Interviewer: The site on this helical hairpin domain-containing protein from Lactococcus mixes greasy side chains with charged ones. How can a binder cover the first without stranding the second?

The target's sequence is MSKKKSIDDLVSALNFLSDNQVTNGEQFELLASKFDDMIAEIKSQLVTAEDKIIQLNLVLKTLSGASSDDEITKSKAKEKLQQMNIDPDTSVDLLEKQAEALVIEKNIIEDKLSEVINDLRLYENIKHTSDKERENDTVRNNEVKR

The starting binder, a 72-residue minibinder, is MSEKEEFQKLLAKAKKAAQEAREKVEKADKDENLSDKEKDKVADEAFEALQKPVLDLMKHFIALRIEQAQNR

Predicted structure:
């Protein structure tokens, strides 16, 4: 699924929620379906971020291990930075700061996403238990009623 | 600040972020000077910018539904 479609669908869902002051269970399930799509896309983005962090750390290890005269090693590292859409002339200090910022940002998103997923599972468990109790109450009431 | 006011604040923030992301992607799609790779980069960056507001909204909305389900 493209990020454009996910963004378009999200805009539509948020407009619907805003226009209708959604609090009922059926409207929640519609919005939850759009959240599932966003969750899947966020997971894909986190995999991409992890790969970028790994590759950036490899470049940093390469540059820290190279002598100042090793132009072949430096050229290969710069080529990798270009492939990652990073300015190949970026200093080692700035690259280290970029790697640290990527880790921090990834961890923030991962923590928030984990909380959302856990809360969805909790909600589903509570709803399932509640539905079971209503079914049992209905059967019990019918048995008493003569 | 009430839970209803906090939810409305988070909704407005997520709506604004999503609308801005859509505008950026649409502008890039219309720019004939951008390659497909450059358009994908714009879409990635636009999506990254809306992740936190959307996750904050999701968390709060689900918490409200959990509370409602527990109170019957």
């Amino acid at each position: 699924m493209s990020k454009k479609k996910s963004i378009d669908d999200l805009v539509s869902a948020l407009n619907f929620l805003s226009d209708n002051q959604v609090t009922n269970g059926e409207q929640f399930e519609l919005l939850a379906s759009k959240f599932d799509d966003m969750i899947a896309e966020i997971k894909s983005q986190l995999v991409t971020a992890e790969d970028k962090i790994i590759q950036l750390n490899l470049v940093l290890k390469t540059l820290s291990g190279a002598s100042s005269d090793d132009e072949i090693t430096k050229s290969k590292a710069k080529e990798k930075l270009q492939q990652m859409n990073i300015d190949p002339d970026t200093s080692v200090d700035l690259l280290e700061k970029q790697a640290e910022a990527l880790v921090i940002e990834k961890n923030i998103i991962e923590d928030k996403l984990s909380e959302v997923i856990n809360d969805l599972r909790l909600y589903e468990n509570i709803k399932h238990t509640s539905d079971k109790e209503r079914e049992n109450d209905t059967v019990r009431n019918n048995e008493v009623k003569r | 600040m009430s839970e209803k006011e906090e939810f409305q604040k988070l909704l407005a923030k997520a709506k604004k972020a999503a609308q801005e992301a859509r505008e950026k992607v649409e502008k890039a799609d219309k720019d004939e000077n951008l390659s497909d790779k450059e358009k994908d980069k714009v879409a990635d960056e636009a999506f990254e910018a809306l992740q936190k507001p959307v996750l904050d909204l999701m968390k709060h909305f689900i918490a409200l539904r959990i509370e409602q389900a527990q109170n019957r």

Designer: It lays two helices across the site. Every structure here is computed, and every effect on binding is a judgment from a predicted interface, not a measurement. Each variant is compared with the reference, the best design so far. Mutated residues are always the binder's, and the partners they touch are the target's.

Interviewer: Take E48→P, L57→Y, M58→Q and I62→R. E48 hydrogen-bonds to Q45, L57 grazes L14, M58 rests on F35, M38, I39 and V116, and I62 on D119 and L120. How does this set change affinity?

Designer: It probably lowers it greatly. No reliable pose emerges, so new contacts are unknown. Proline may disrupt the second helix, and polar replacements may suit the greasy surface poorly.

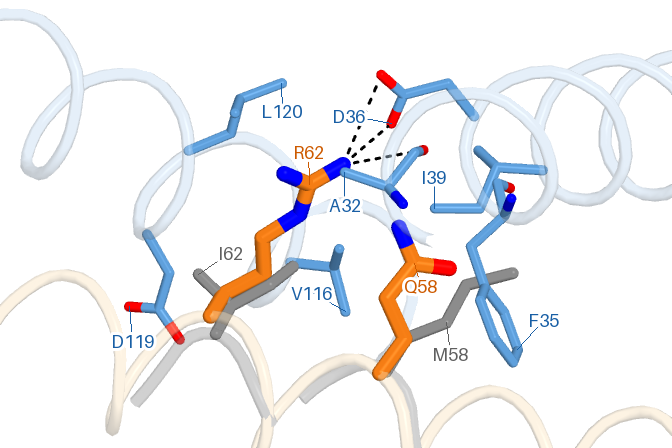
I62→R and M58→Q near target F35, I39, V116, D119 and L120, with old side chains gray, new ones orange and target residues blue. Here and below, any dashes link polar atoms that lie close in one sampled model; the text follows the consensus of the predictions, so the two can differ.

Interviewer: R22 lies against V11, while K52 forms a salt bridge with E105 and touches I108, I109 and K112. Is the variant with R22→Y and K52→Y a stronger binder?

Designer: No, it's predicted to be weaker. Y22 moves to D8, and Y52 keeps the packing without the salt bridge. The rings may add too little to repay what is lost.

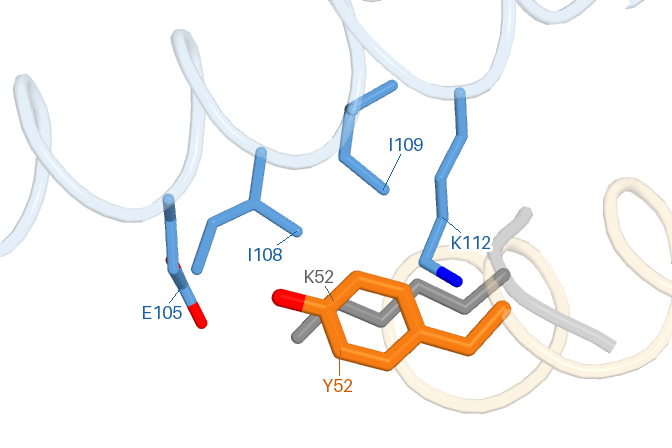
K52→Y beside target E105, I108, I109 and K112.

Interviewer: Consider K4→E, L11→F, V54→F and F61→M. K4 has no steady partner, L11 touches L14, L17 and S18, V54 touches L10, and F61 meets F28 and L31. What do these do to binding?

Designer: They strengthen predicted binding, and this becomes the reference. F54 reaches F35, M38 and I42 as well as L10. F11 retains L14 and L17, M61 keeps both partners, and E4 stays free. Fuller hydrophobic filling by F54 is a plausible explanation, though it isn't isolated.

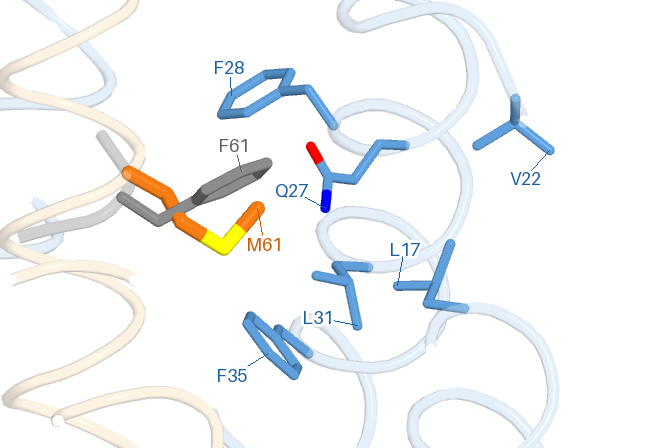
F61→M near target Q27, F28 and L31.

Interviewer: F11 now sits on L14 and L17, and A18 on L10. Do F11→R and A18→M leave binding unchanged?

Designer: No, predicted binding falls sharply. R11 hydrogen-bonds to the backbone of L17 and S18, M18 meets L10 and L14, and the binder shifts, losing contacts with target I7 and V11. Charge on a leucine patch or crowding by methionine could be responsible.

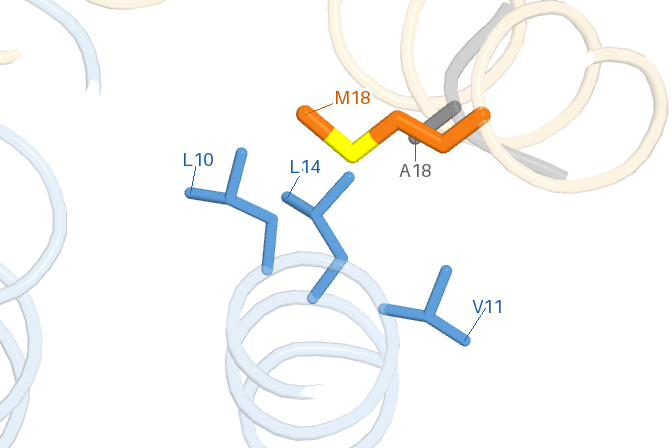
A18→M beside target L10, V11 and L14.

Interviewer: L55 nestles among I42, K112, L113 and V116, while Q68 brushes N24. How do L55→Y and Q68→S change affinity?

Designer: They probably cut it severely, and the complex has no dependable pose. Since Q68 contributes so little contact, I suspect tyrosine fits poorly in leucine's space.

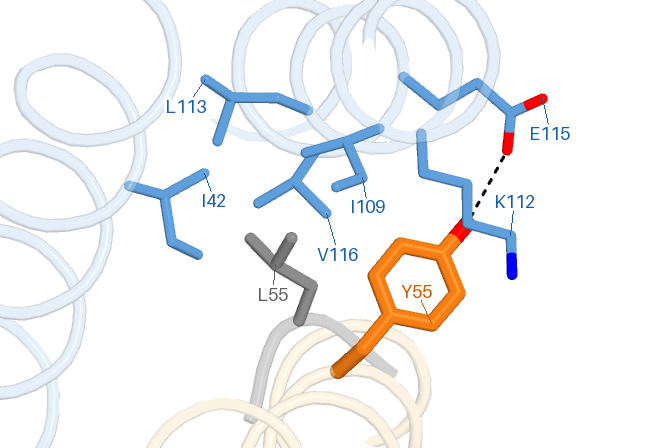
L55→Y among target I42, K112, L113 and V116.

Interviewer: Q19 only skims V11, and I66 lies on D119, L122 and Y123. Does the variant with Q19→M and I66→M bind more strongly?

Designer: No, it's expected to bind about as well, so the reference stays. M19 remains marginal, and M66 adds I126 to the same partners. One nonpolar chain seems to stand in for another.

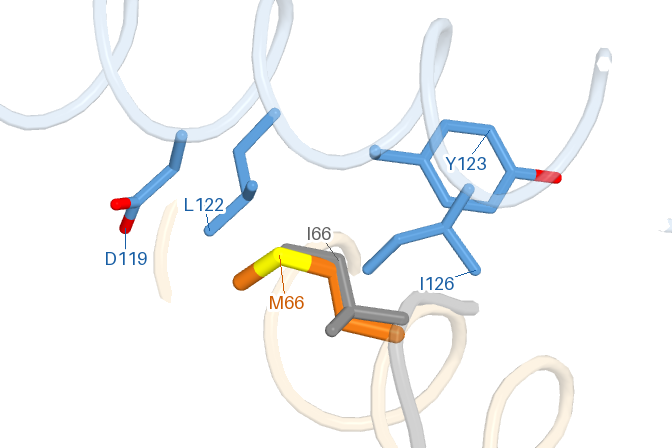
I66→M against target D119, L122, Y123 and I126.

Interviewer: R22 touches V11, and Q51 touches I42 and I109. What do R22→K and Q51→I do to binding?

Designer: They improve it in the prediction, and both carry into the new reference. K22 keeps V11, while I51 keeps both isoleucines and adds Q45. A hydrocarbon likely suits that spot better than an amide, though the lysine may contribute too.

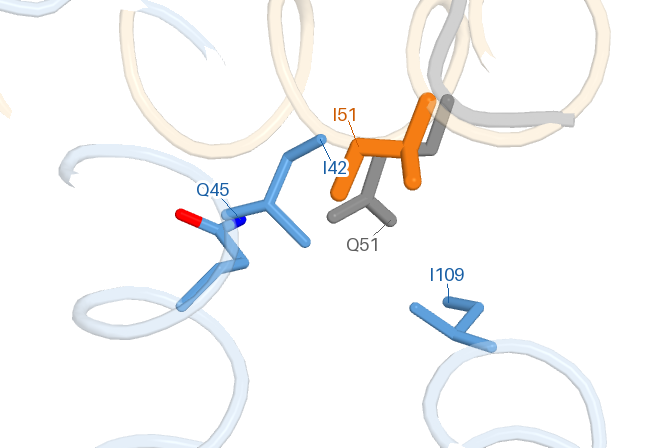
Q51→I beside target I42, Q45 and I109.

Interviewer: L55 still meets I42, K112, L113 and V116, and A69 just reaches I126. Is binding unchanged by L55→H and A69→F?

Designer: No, computed binding drops steeply. H55 leaves I42, K112 and L113 for F35, E115 and D119, hydrogen-bonding to the last, while F69 meets T129. That bond probably cannot replace leucine's hydrophobic fit.

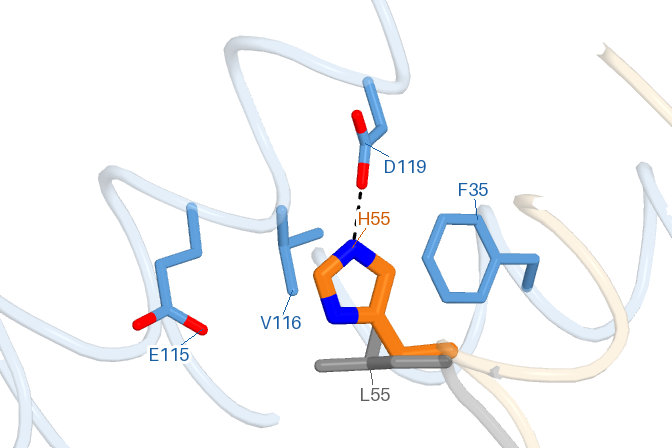
L55→H near target F35, E115, V116 and D119, with the old binder laid onto the new pose.

Interviewer: Next come K39→R, D40→L, K59→R and R65→P. K39 and D40 graze K4, K59 touches E115 and pairs with D119, and R65 lies on F28 and Y123. How does affinity change?

Designer: It probably falls a long way. R39 and L40 have no steady partners, R59 moves its salt bridge to E115, and P65 keeps the old neighbors. The contacts explain little, but proline lacks the backbone hydrogen a helix needs and may distort it.

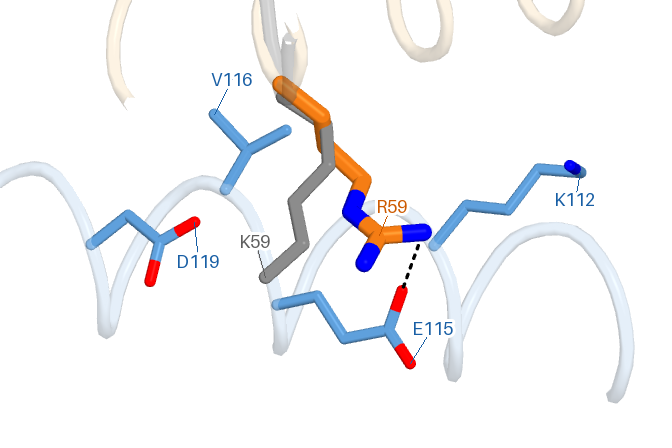
K59→R near target K112, E115, V116 and D119.

Interviewer: F7 touches Q27, A43 touches K4, F47 spans K3, I7, M38, E41 and I42, and K59 pairs with D119. Do F7→Y, A43→V, F47→N and K59→E make a stronger binder?

Designer: No, a much weaker one by prediction. Y7 hydrogen-bonds to Q27 and V43 adds K3, but N47 keeps only I7 and E41. E59 pairs with K112 yet sits near the negative E115. Lost aromatic coverage and charge repulsion are both plausible causes.

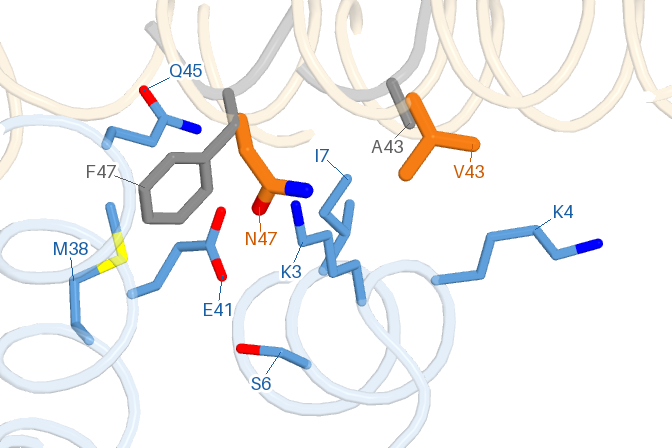
F47→N and A43→V near target K3, K4, I7, M38 and E41.

Interviewer: V25 rests on K4, and I62 on F28, D119 and L120. What do V25→S and I62→T do to binding?

Designer: They weaken modelled binding greatly. The pose shifts, S25 scarcely reaches K4, and T62 meets Y123 instead. Trimming two separated contacts together may let the binder slide, but neither can be blamed alone.

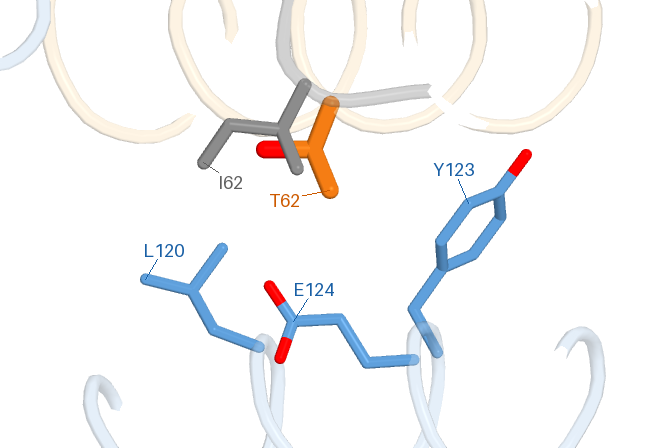
I62→T near target L120, Y123 and E124, with the old binder laid onto the new pose.

Interviewer: Q19 skims V11 and N15, and L50 touches L10. Do Q19→M and L50→A leave binding as it is?

Designer: Yes, about unchanged in the prediction, and neither is kept. M19 settles on V11, while A50 almost loses L10. Either leucine is dispensable here or the two effects offset.

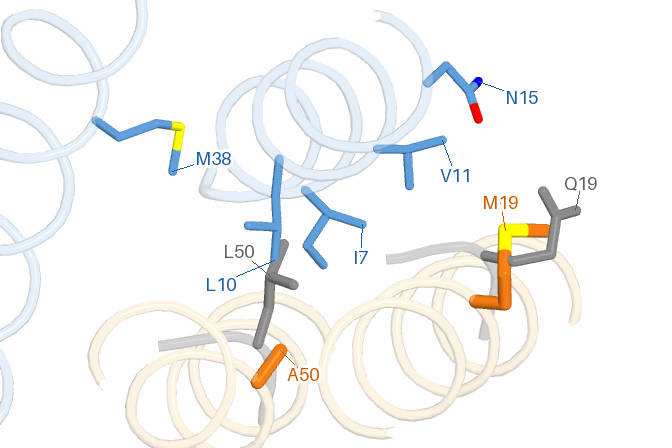
L50→A and Q19→M near target I7, L10, V11 and N15.

Interviewer: Now F54→H, L55→M, D56→H and R72→Q. F54 covers L10, F35, M38 and I42, L55 adjoins it on I42, K112, L113 and V116, D56 pairs with K112, and R72 is free. What happens to affinity?

Designer: It probably drops drastically, with no trustworthy pose left. Altering three consecutive interface residues may spoil the hydrophobic center and a neighboring salt bridge at once.

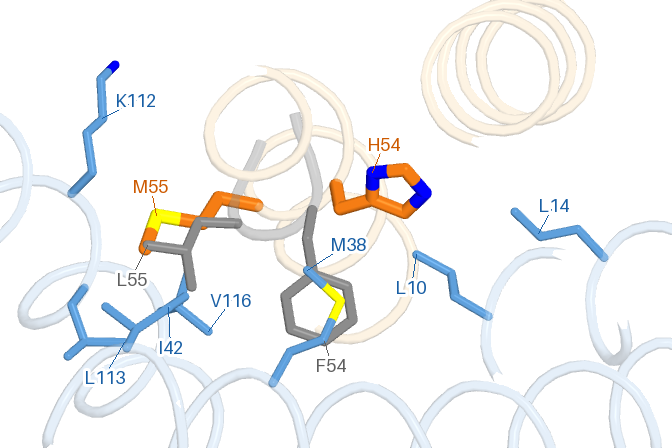
L55→M and F54→H near target L10, M38, I42, L113 and V116.

Interviewer: K52 pairs with E105 and touches I109 and K112, while I62 meets F28, D119 and L120. Is the variant with K52→L and I62→T a stronger binder?

Designer: Yes, it's predicted to be stronger, and it becomes the reference. L52 gives up the salt bridge and lies on I108 and I109, while T62 holds D119 and L120. Leucine plausibly matches those isoleucines well. Threonine also appeared in the much weaker variant with V25→S, so its company evidently matters.

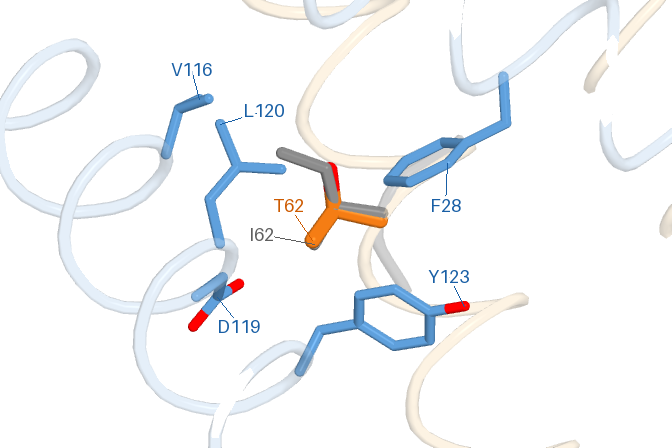
I62→T near target F28, D119, L120 and Y123.

Interviewer: K59 touches E115 and forms a salt bridge with D119, and R72 sits near the similarly charged R134. What do K59→Q and R72→Q do to binding?

Designer: Nothing notable; predicted binding holds steady, as does the reference. Q59 hydrogen-bonds to E115, and Q72 has no steady partner. A neutral polar group seems adequate at 59, unless relieved repulsion at 72 masks a cost.

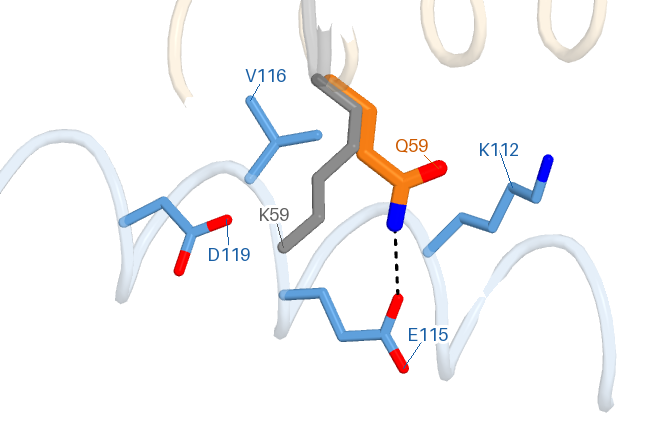
K59→Q near target K112, E115 and D119.

Interviewer: F11 touches L14 and L17, and F47 spans K3, S6, I7, M38, E41 and I42. Does binding stay the same with F11→Y and F47→A?

Designer: No, it's expected to fall sharply. Y11 keeps its partners and adds backbone hydrogen bonds to L14 and S18, but A47 retains only K3. Losing the broad ring at 47 is the likelier cause, consistent with the asparagine variant.

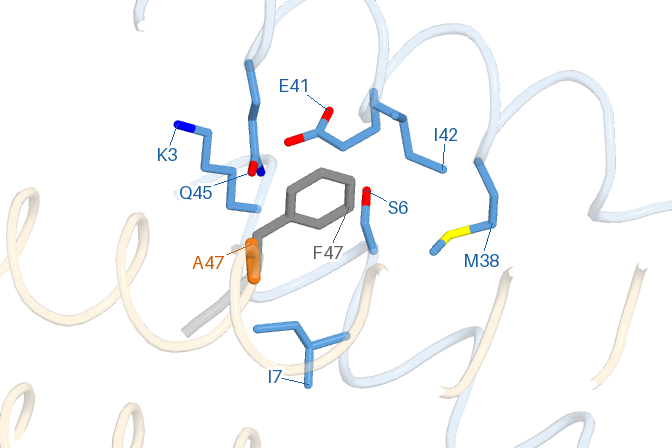
F47→A near target K3, I7, M38, E41 and I42.

Interviewer: Take K22→N, I51→L, D56→N and K59→Q. K22 touches V11, I51 meets I42, Q45 and I109, and D56 and K59 pair with K112 and D119 respectively. How does affinity change?

Designer: It probably stays about level, so none is carried forward. N22 adds I7, L51 keeps the same partners, N56 hydrogen-bonds to K112, and Q59 to K112 and E115. Hydrogen bonds apparently substitute for these salt bridges.

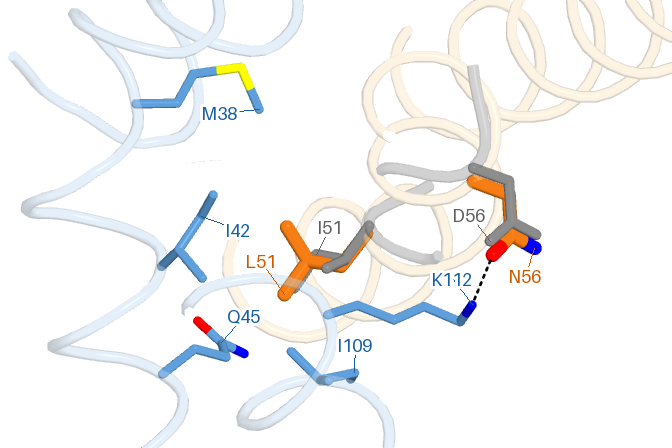
I51→L and D56→N near target I42, Q45, I109 and K112.

Interviewer: K15 touches L14 and hydrogen-bonds to S18, V25 rests on K4, D44 engages K3 and Q45, and R72 remains near R134. Do K15→N, V25→W, D44→S and R72→F give a stronger binder?

Designer: No, the prediction is about the same, and the reference stands. N15 keeps L14, W25 spreads over K4, I7 and D8, S44 bonds to Q45, and F72 is free. Extra packing may balance the lost polar contacts.

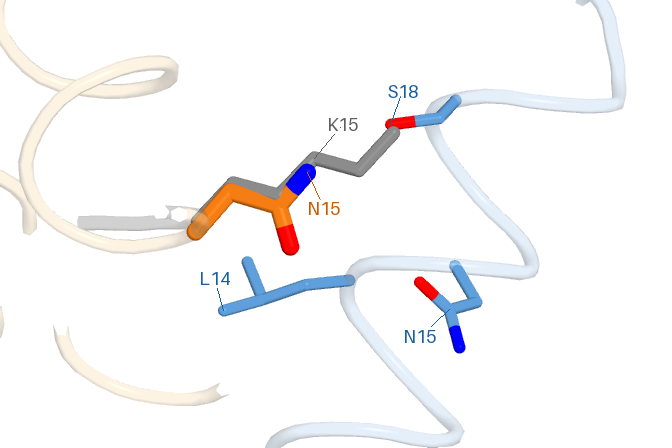
K15→N beside target L14, N15 and S18.

Interviewer: E48 touches Q45 near E105, L52 lies on I108 and I109, L55 on F35, K112 and L113, and Q70 on I126. What do E48→D, L52→A, L55→M and Q70→M do to binding?

Designer: They weaken predicted binding considerably. D48 hydrogen-bonds to Q45 and M70 keeps I126, but A52 loses both isoleucines and M55 loses F35. Thinner hydrophobic packing is the likely reason.

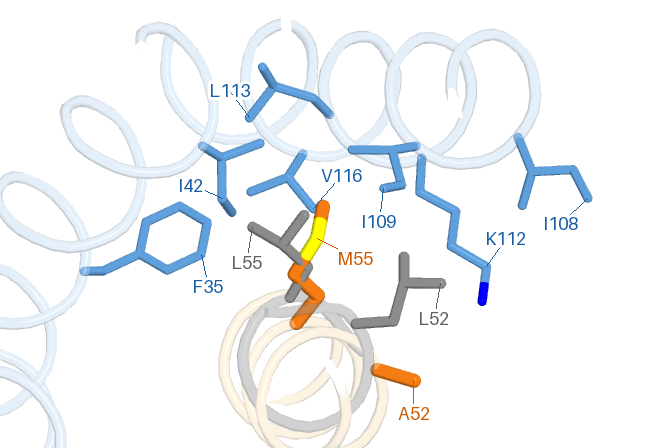
L55→M and L52→A near target F35, I108, I109, K112 and L113.

Interviewer: Which design comes out best overall?

Designer: The one carrying K4→E, L11→F, R22→K, Q51→I, K52→L, V54→F, F61→M and I62→T. Its modelled interface is confident, and it's predicted to bind far better than the start.

Its sequence is MSEEEEFQKLFAKAKKAAQEAKEKVEKADKDENLSDKEKDKVADEAFEALILPFLDLMKHMTALRIEQAQNR

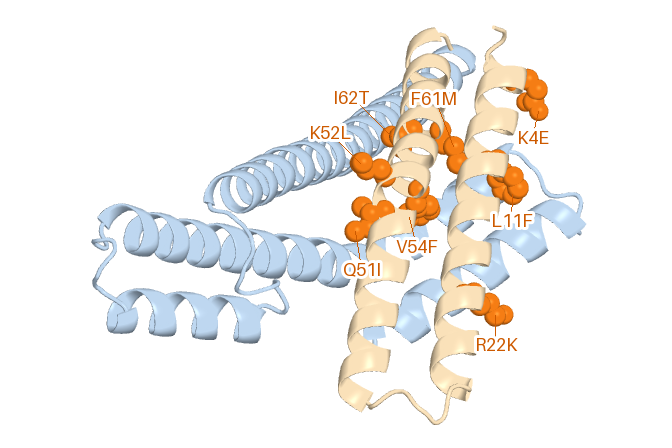
The final complex, with the target pale blue, the binder pale orange and side chains that differ from the start as orange spheres.

Interviewer: So what does this target want from a binder?

Designer: The predictions favor a hydrophobic face on the second helix. Binder F47 and F54 spread rings over target I7, L10, F35, M38 and I42. Aliphatic residues at binder 51 and 52 cover target I42, I108 and I109, while L55 and M58 fill in around target F35, L113 and V116. On the first helix, binder F11 covers target L14 and L17.

The polar contacts look more flexible, with binder 44, 56 and 59 accepting neutral polar residues. The predictions argue against helix prolines, small residues at 47, arginine at 11 together with bulk at 18, and replacing L55, since every variant that does so fares far worse. Because mutations always come in groups, these preferences remain inferences.